# Substitutions in a minibinder against a Bacillus metallophosphatase family protein

Target sequence (possibly a single domain of the protein): MRYAFITDIHGKRDNLEKVLEHIQTFSSIHEIICLGDVFEVKVPKKDLKDFQFQCMEQVLDLDWELMNLLKDIRVIKGNQEERILSLIPEKEFPKDFYNFLIHMPLEIHLTPMVRLTHGHTFDWTGEEDYWRPSNVHYWSSPWIFYGHNHQNVLFEVKEIENNPYYERKSIINGKPITLDSASRYLINIGDMKYDHPSWMLLDTLENQITYNILY

Starting minibinder, 73 residues: RRRLQLSPASDDYEDLIEALLRIARGEDPEDYEYESDEELIPYLRLLMGAFPKGSPDYEALREGYERYKRRQQ

This is the structural model for those sequences.
Amino acid sequence: MRYAFITDIHGKRDNLEKVLEHIQTFSSIHEIICLGDVFEVKVPKKDLKDFQFQCMEQVLDLDWELMNLLKDIRVIKGNQEERILSLIPEKEFPKDFYNFLIHMPLEIHLTPMVRLTHGHTFDWTGEEDYWRPSNVHYWSSPWIFYGHNHQNVLFEVKEIENNPYYERKSIINGKPITLDSASRYLINIGDMKYDHPSWMLLDTLENQITYNILY
Amino acid sequence: RRRLQLSPASDDYEDLIEALLRIARGEDPEDYEYESDEELIPYLRLLMGAFPKGSPDYEALREGYERYKRRQQ
């Protein structure tokens, strides 16, 4: 099965269109899945204590065309979607939009090997030039795909005397990476918020991932 | 003003990114404050990884990182 993963759209419909167009050039894509942060709350976090929100338009400029592009795509709930739900009374949402938000799962167990999550609930450790999740080595799914911090980075996780060791793996845009079925991986798929949106191809038959960054 | 402490676990992670981009460009971080230039250096380095090399934001962060690192010498 071939899967396409996208994440962290943050309302950038033109980037989503570019990525969806690129995905269409690939054969036999079984499903496209979004790992969250579809929308962008327009009120900075600093201002949330001073605002009493009476309607959705105070928090979000809803793009119905963006919603339409996602109609056949499973979407994991990100921190942006959680903020929207927390800031606005249910009655103030368009019915279809509210149903879209509340039915977003927090994670998907795609296969026994593969877990998809947004990543905002992880603990994080800063390395010299990248962030990585911490305290995830005990998860039952050995291959964890996530986004949230906007980096295309791959780690192989090894365990030495019950302690995790994280080896950063080289990635090359457009080049398949074969994953060892006996190894654990933390697979950050980047984002679609900025000028170079990215998406992930997973081939579960070949055990391959491919980073696709659109320049 | 809020403490500038960059972490993906923070509720205001995206606002912190914008504050650091402003700092890297020599602009006011607005609603954030920091105690020393030394604490900015690791944040600027880490945030560079969130942007494609050669992008305007990457280059701003790289130049800011090198500028603040030179101040410590």

The site on this metallophosphatase family protein consisted mostly of loops. Binder L6 and P8, in the loop before the first helix, rested against target W131, with P8 also reaching target W124, H148 and N149. In that helix, binder Y13 hydrogen-bonded to the backbone of target N149, and binder E14 lay against target H10. Binder D11, D12, D15 and D31 gathered around target K45 and K46. R45 and L46 of the binder's second helix met the target loop from G126 to W131, while binder A50, F51 and P52 touched target H150, Y194 and H196, respectively.

All structures and binding effects described here were computed, not measured.

## Mutant 1: D12→Y, D15→H and F51→Y

Together, D12→Y, D15→H and F51→Y were predicted to impair binding severely. Binder D12 had rested against target K45, binder D15 had hydrogen-bonded to that lysine's backbone, and binder F51 had contacted target Y194. The mutant could not be placed reliably on the target. Losing two acids beside a lysine pair may have hurt, but no single substitution could be blamed.

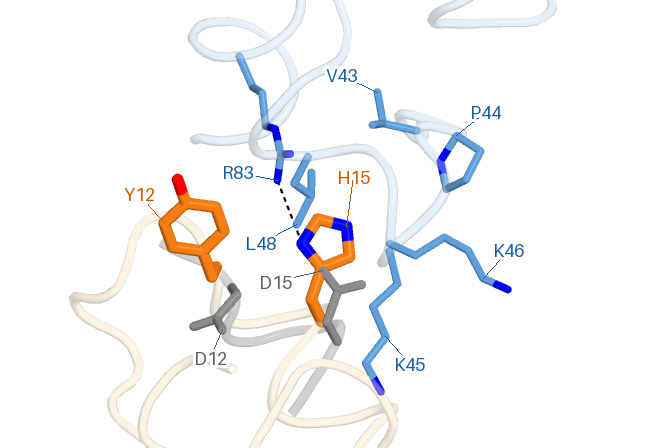
Binder D15→H and D12→Y are shown near target K45, K46 and R83, with old side chains in gray, new ones in orange and target residues in blue. Throughout, dashed lines are the polar contacts of just the one model drawn; the text goes by what most predictions agree on, which may be fewer bonds.

## Mutant 2: E14→T

With E14→T in the first helix, the mutant was a poorer predicted binder than the starting design. The glutamate had touched target H10 but also sat near target D37, so removing its charge might have looked helpful. Threonine, however, only grazed target E40, Q80 and K193. It was probably too short to replace the H10 contact, and β-branched residues also tend to suit helices less well.

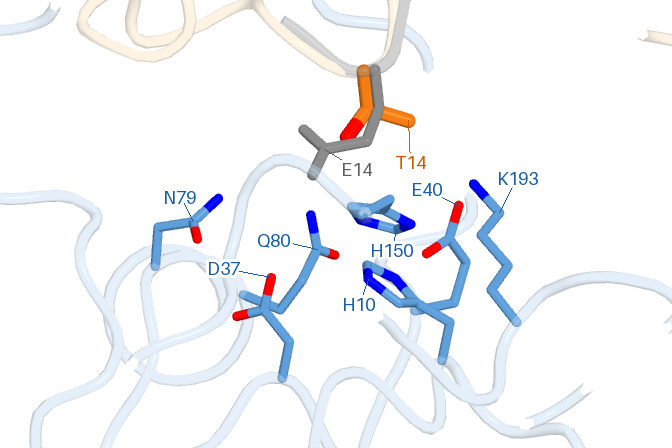
Binder E14→T is shown among target H10, D37, E40, Q80, H150 and K193.

## Mutant 3: A9→V

The loop substitution A9→V underperformed in silico. Alanine had made only glancing contact with target F122 and W124, and the valine mutant gave no dependable binding arrangement. The loop may have needed a small residue here, although such faint contacts did not explain the loss.

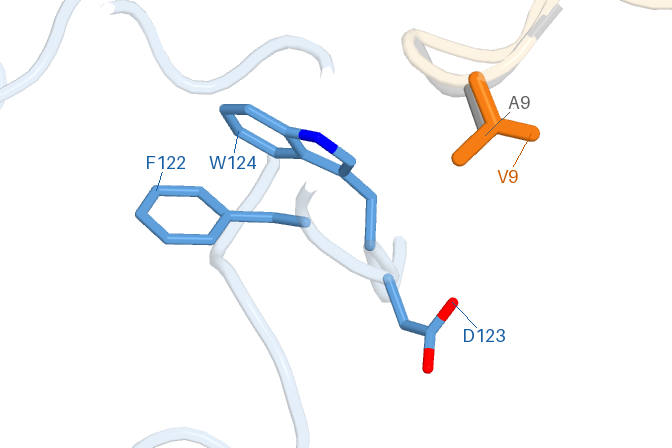
Binder A9→V appears beside target F122, D123 and W124.

## Mutant 4: S7→Q

In the same loop, S7→Q was predicted to be damaging. Serine had only brushed target W131, and with glutamine the binder's placement became uncertain. Small polar residues often support a loop's shape, so the cause may have lain within the binder. The starting design remained the best design so far.

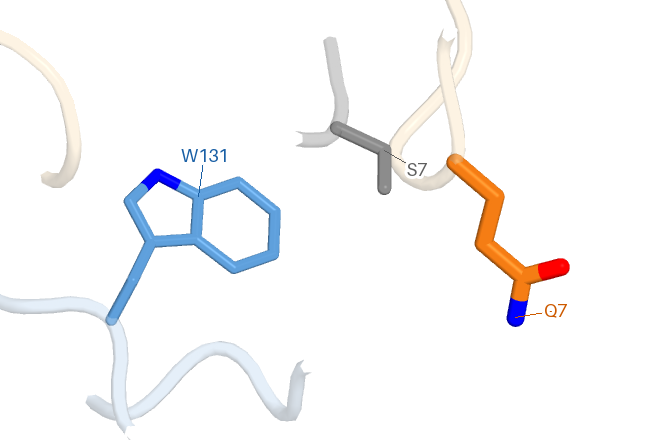
Binder S7→Q is shown near target W131, with the mutant overlaid on the earlier design's pose.

## Mutant 5: L6→F

One position earlier, L6→F was predicted to improve binding. Both leucine and phenylalanine lay against target W131, but an aromatic ring plausibly matched the broad indole surface better. Elsewhere, binder E14 gained a salt bridge with target K193 and binder P52 gained contact with target Y215, so the benefit may not have been purely local. This mutant became the best design so far, and F6 was carried forward.

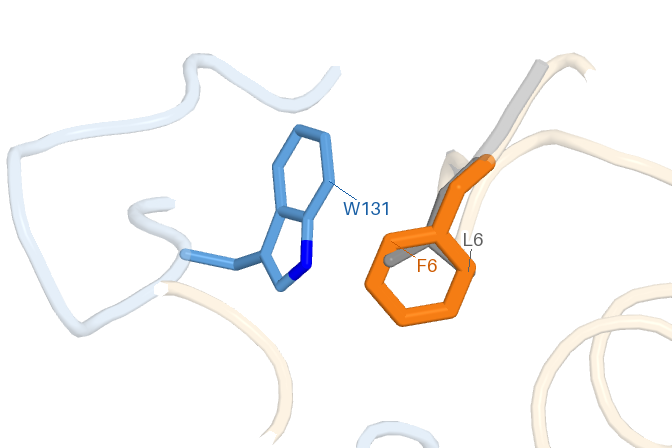
Binder L6→F is drawn next to target W131.

## Mutant 6: P8→I

On the F6 design, P8→I was predicted to destabilize the complex. Proline had nestled against target W124, W131 and N149, with a hydrogen bond from its backbone to target H148. Isoleucine kept the W131 contact and paired its backbone with that of target W124, and the binder shifted.

Binder F6 left target W131 and formed a backbone hydrogen bond with target G126, binder S10 met target T121 and F122, and binder Y13 lost its bond to target N149. The new contacts apparently did not repay the losses, suggesting that proline's rigid ring had held the loop in a more favorable position.

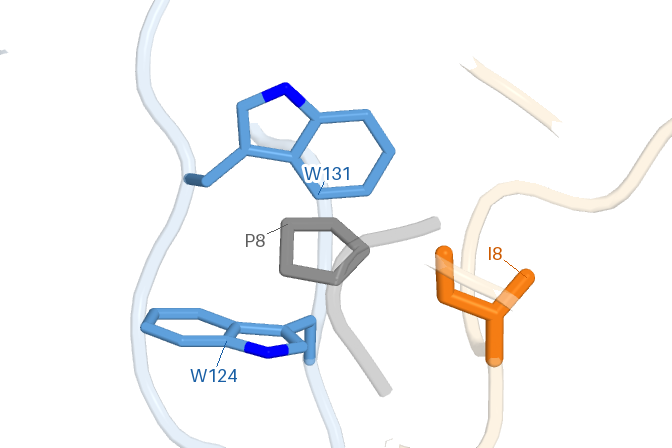
Binder P8→I is shown with target W124 and W131, with the old binder overlaid on the new pose.

## Mutant 7: R45→L

In the second helix, R45→L was predicted to be tolerated, with no clear change. Leucine still lay against target E128 and D129 but could not make arginine's salt bridge to D129. That ion pair therefore seemed dispensable, as surface salt bridges often are. The best design so far kept R45.

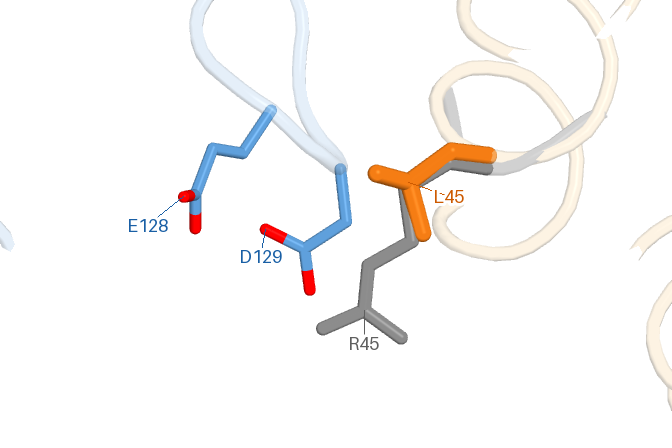
Binder R45→L appears alongside target E128 and D129.

## Mutant 8: R2→G, D15→A and D57→S

The combination of R2→G, D15→A and D57→S left predicted binding about the same. Binder position 2 lost its contact with target K46, and position 15 lost its hydrogen bond to target K45. In the third helix, the new S57 hydrogen-bonded to target D195. Binder I17 also gained contact with target Y194, while binder E14 lost its salt bridge to target K193. Gains and losses may have cancelled, and the combination was not kept.

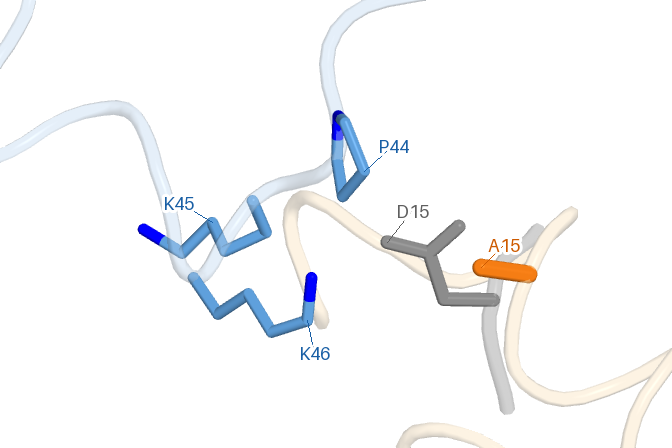
Binder D15→A is shown near target P44, K45 and K46.

## Mutant 9: D15→Q

The single substitution D15→Q outperformed the F6 design in silico. Glutamine gave up aspartate's hydrogen bond to the target K45 backbone and only skimmed target V41 and R83, so the contacts did not account for the gain. Glutamine generally favors helices more than aspartate does and might have steadied the first helix. Alanine favors them too, but it and histidine had been tried here only alongside other substitutions. Q15 joined F6 in the best design so far.

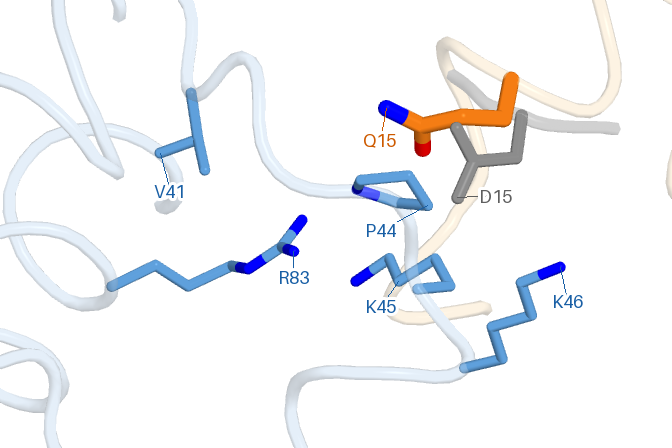
Binder D15→Q is drawn with target V41, K45, K46 and R83.

## Mutant 10: D57→N

D57→N made little difference to predicted binding. The binder's aspartate had been close to another acid, target D195, whereas neutral asparagine lightly touched target Y194 and D195. Relieving that likely repulsion was apparently not enough by itself, and D57 stayed.

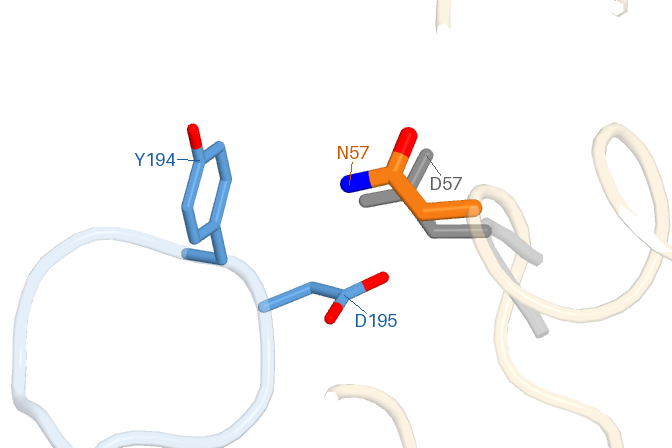
Binder D57→N appears beside target Y194 and D195.

## Mutant 11: F6→M, S7→Y and D12→E

The mutant carrying F6→M, S7→Y and D12→E was a far poorer predicted binder. Binder F6 and, more faintly, S7 had touched target W131, while binder D12 had contacted target K45. No trustworthy arrangement emerged for the mutant. The result fitted the earlier preferences for phenylalanine at position 6 and serine at position 7, but the three effects could not be separated.

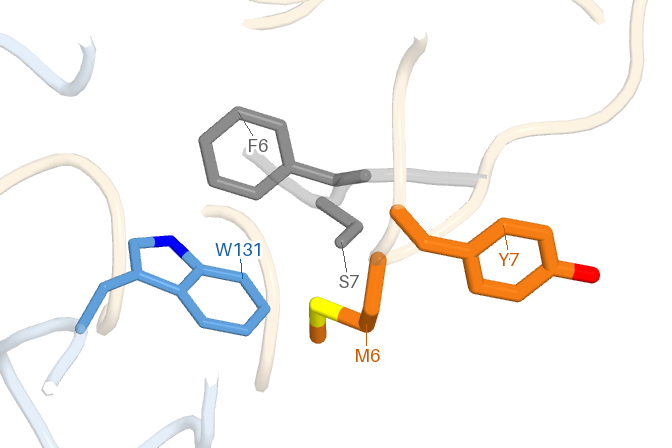
Binder F6→M and S7→Y are shown by target W131, with the mutant overlaid on the earlier design's pose.

## Mutant 12: P8→I, Y13→Q and P52→T

Combining P8→I, Y13→Q and P52→T was predicted to be highly damaging. Binder P8 and Y13 had both engaged target N149, and binder P52 had lain against target H196 and Y215. The mutant's position was too uncertain to assign new contacts. P8→I had already been unfavorable alone, and removing the nearby tyrosine may have compounded that, while threonine's share was unknown.

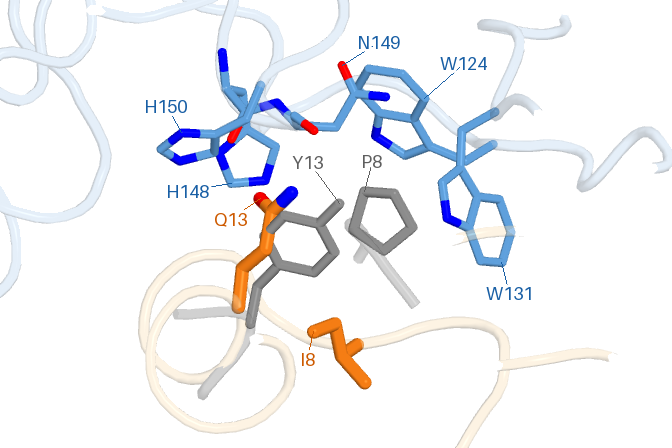
Binder P8→I and Y13→Q are shown with target W124, W131, H148 and N149, with the mutant overlaid on the earlier design's pose.

## Mutant 13: R2→F

Near the binder's N-terminus, R2→F was predicted to be tolerated, without a clear gain. Arginine had touched target K45, whereas phenylalanine lay against both K45 and K46, and binder D12 gained a salt bridge to K45. The extra contacts did not add up to a predicted advantage, so the best design so far was unchanged.

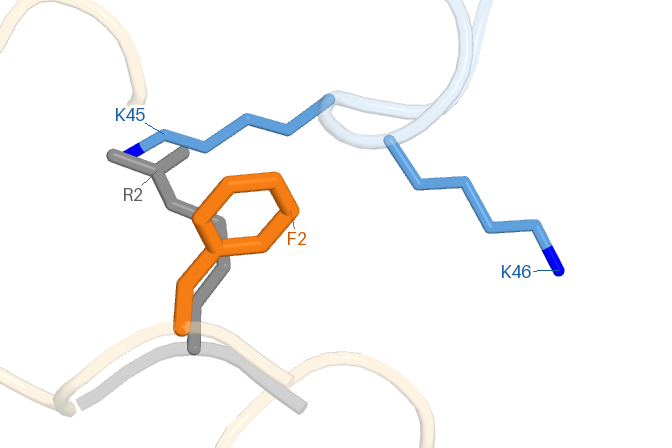
Binder R2→F is drawn next to target K45 and K46.

## Mutant 14: R2→F, P52→V and D57→N

Made together, R2→F, P52→V and D57→N were predicted to stabilize the complex. Binder F2 again covered target K45 and K46, and the salt bridge from binder D12 to K45 reappeared. Binder V52 kept proline's contacts with target H196 and Y215, while binder N57 grazed target Y194 and placed no negative charge near target D195.

R2→F and D57→N had each been neutral alone, but P52→V was never tried alone. The gain could thus have come from valine or from several small effects adding up. All three entered the best design so far.

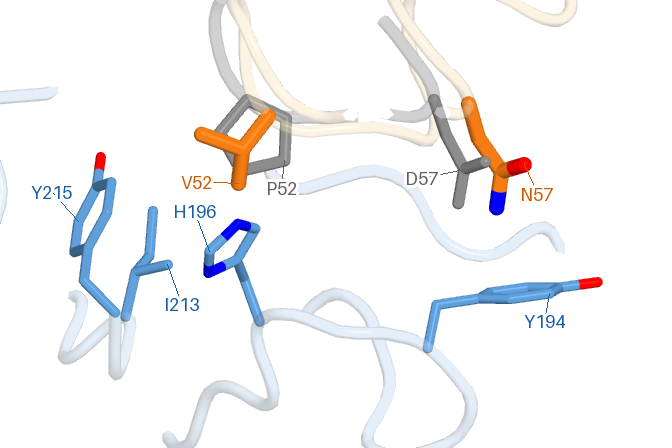
Binder P52→V and D57→N appear with target Y194, H196, I213 and Y215.

## Mutant 15: F2→Y

F2→Y performed about as well in silico as the best design so far. Tyrosine preserved the contacts with target K45 and K46 and added a hydrogen bond to the K45 backbone. That bond may merely have replaced one with water, and F2 was retained.

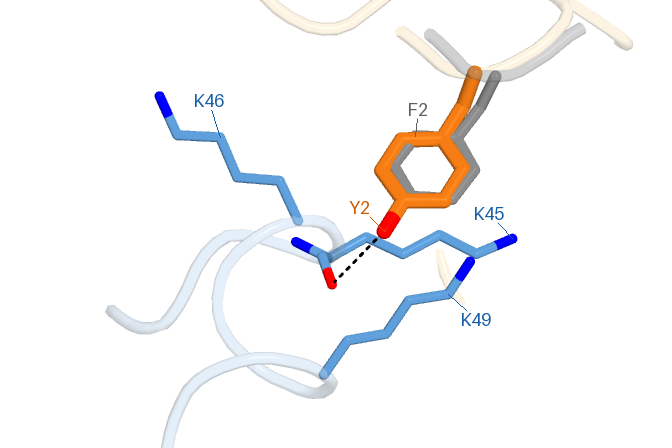
Binder F2→Y is shown near target K45, K46 and K49.

## The resulting design

Sequence of the best design overall: RFRLQFSPASDDYEQLIEALLRIARGEDPEDYEYESDEELIPYLRLLMGAFVKGSPNYEALREGYERYKRRQQ

It carried R2→F, L6→F, D15→Q, P52→V and D57→N. It was a far better predicted binder than the starting design, and its interface was modelled with confidence.

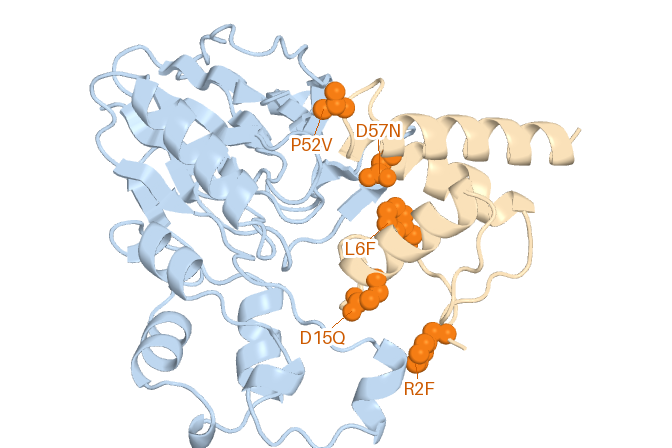
The whole final complex is shown with the target in pale blue, the binder in pale orange and the side chains that differ from the start as orange spheres.

## What the predictions favored against this target

Around target W124 and W131, the predictions favored a binder loop with aromatic F6, rigid P8 and small residues at positions 7 and 9. Binder Y13 engaged target H148 and N149. The long, acidic binder E14 was preferred to threonine despite nearby target acids, probably because it reached target H10, H150 and K193.

Target K45 and K46 accepted either aromatic residue tried at binder position 2, with salt bridges from binder D12 and D31. Hydrophobic binder L46, A50, F51 and V52 covered the target's G126 to W131 loop, H150, Y194, H196 and Y215, and binder E18 hydrogen-bonded to target Y194, although none of these binder positions was tested alone. Glutamine was favored over aspartate at binder position 15, while charge at positions 45 and 57 mattered little by itself.

The predictions argued against enlarging binder S7 or A9, replacing P8 with isoleucine, or shortening E14 to remove an apparent charge clash. They also gave little reason to chase an extra hydrogen bond or salt bridge for its own sake.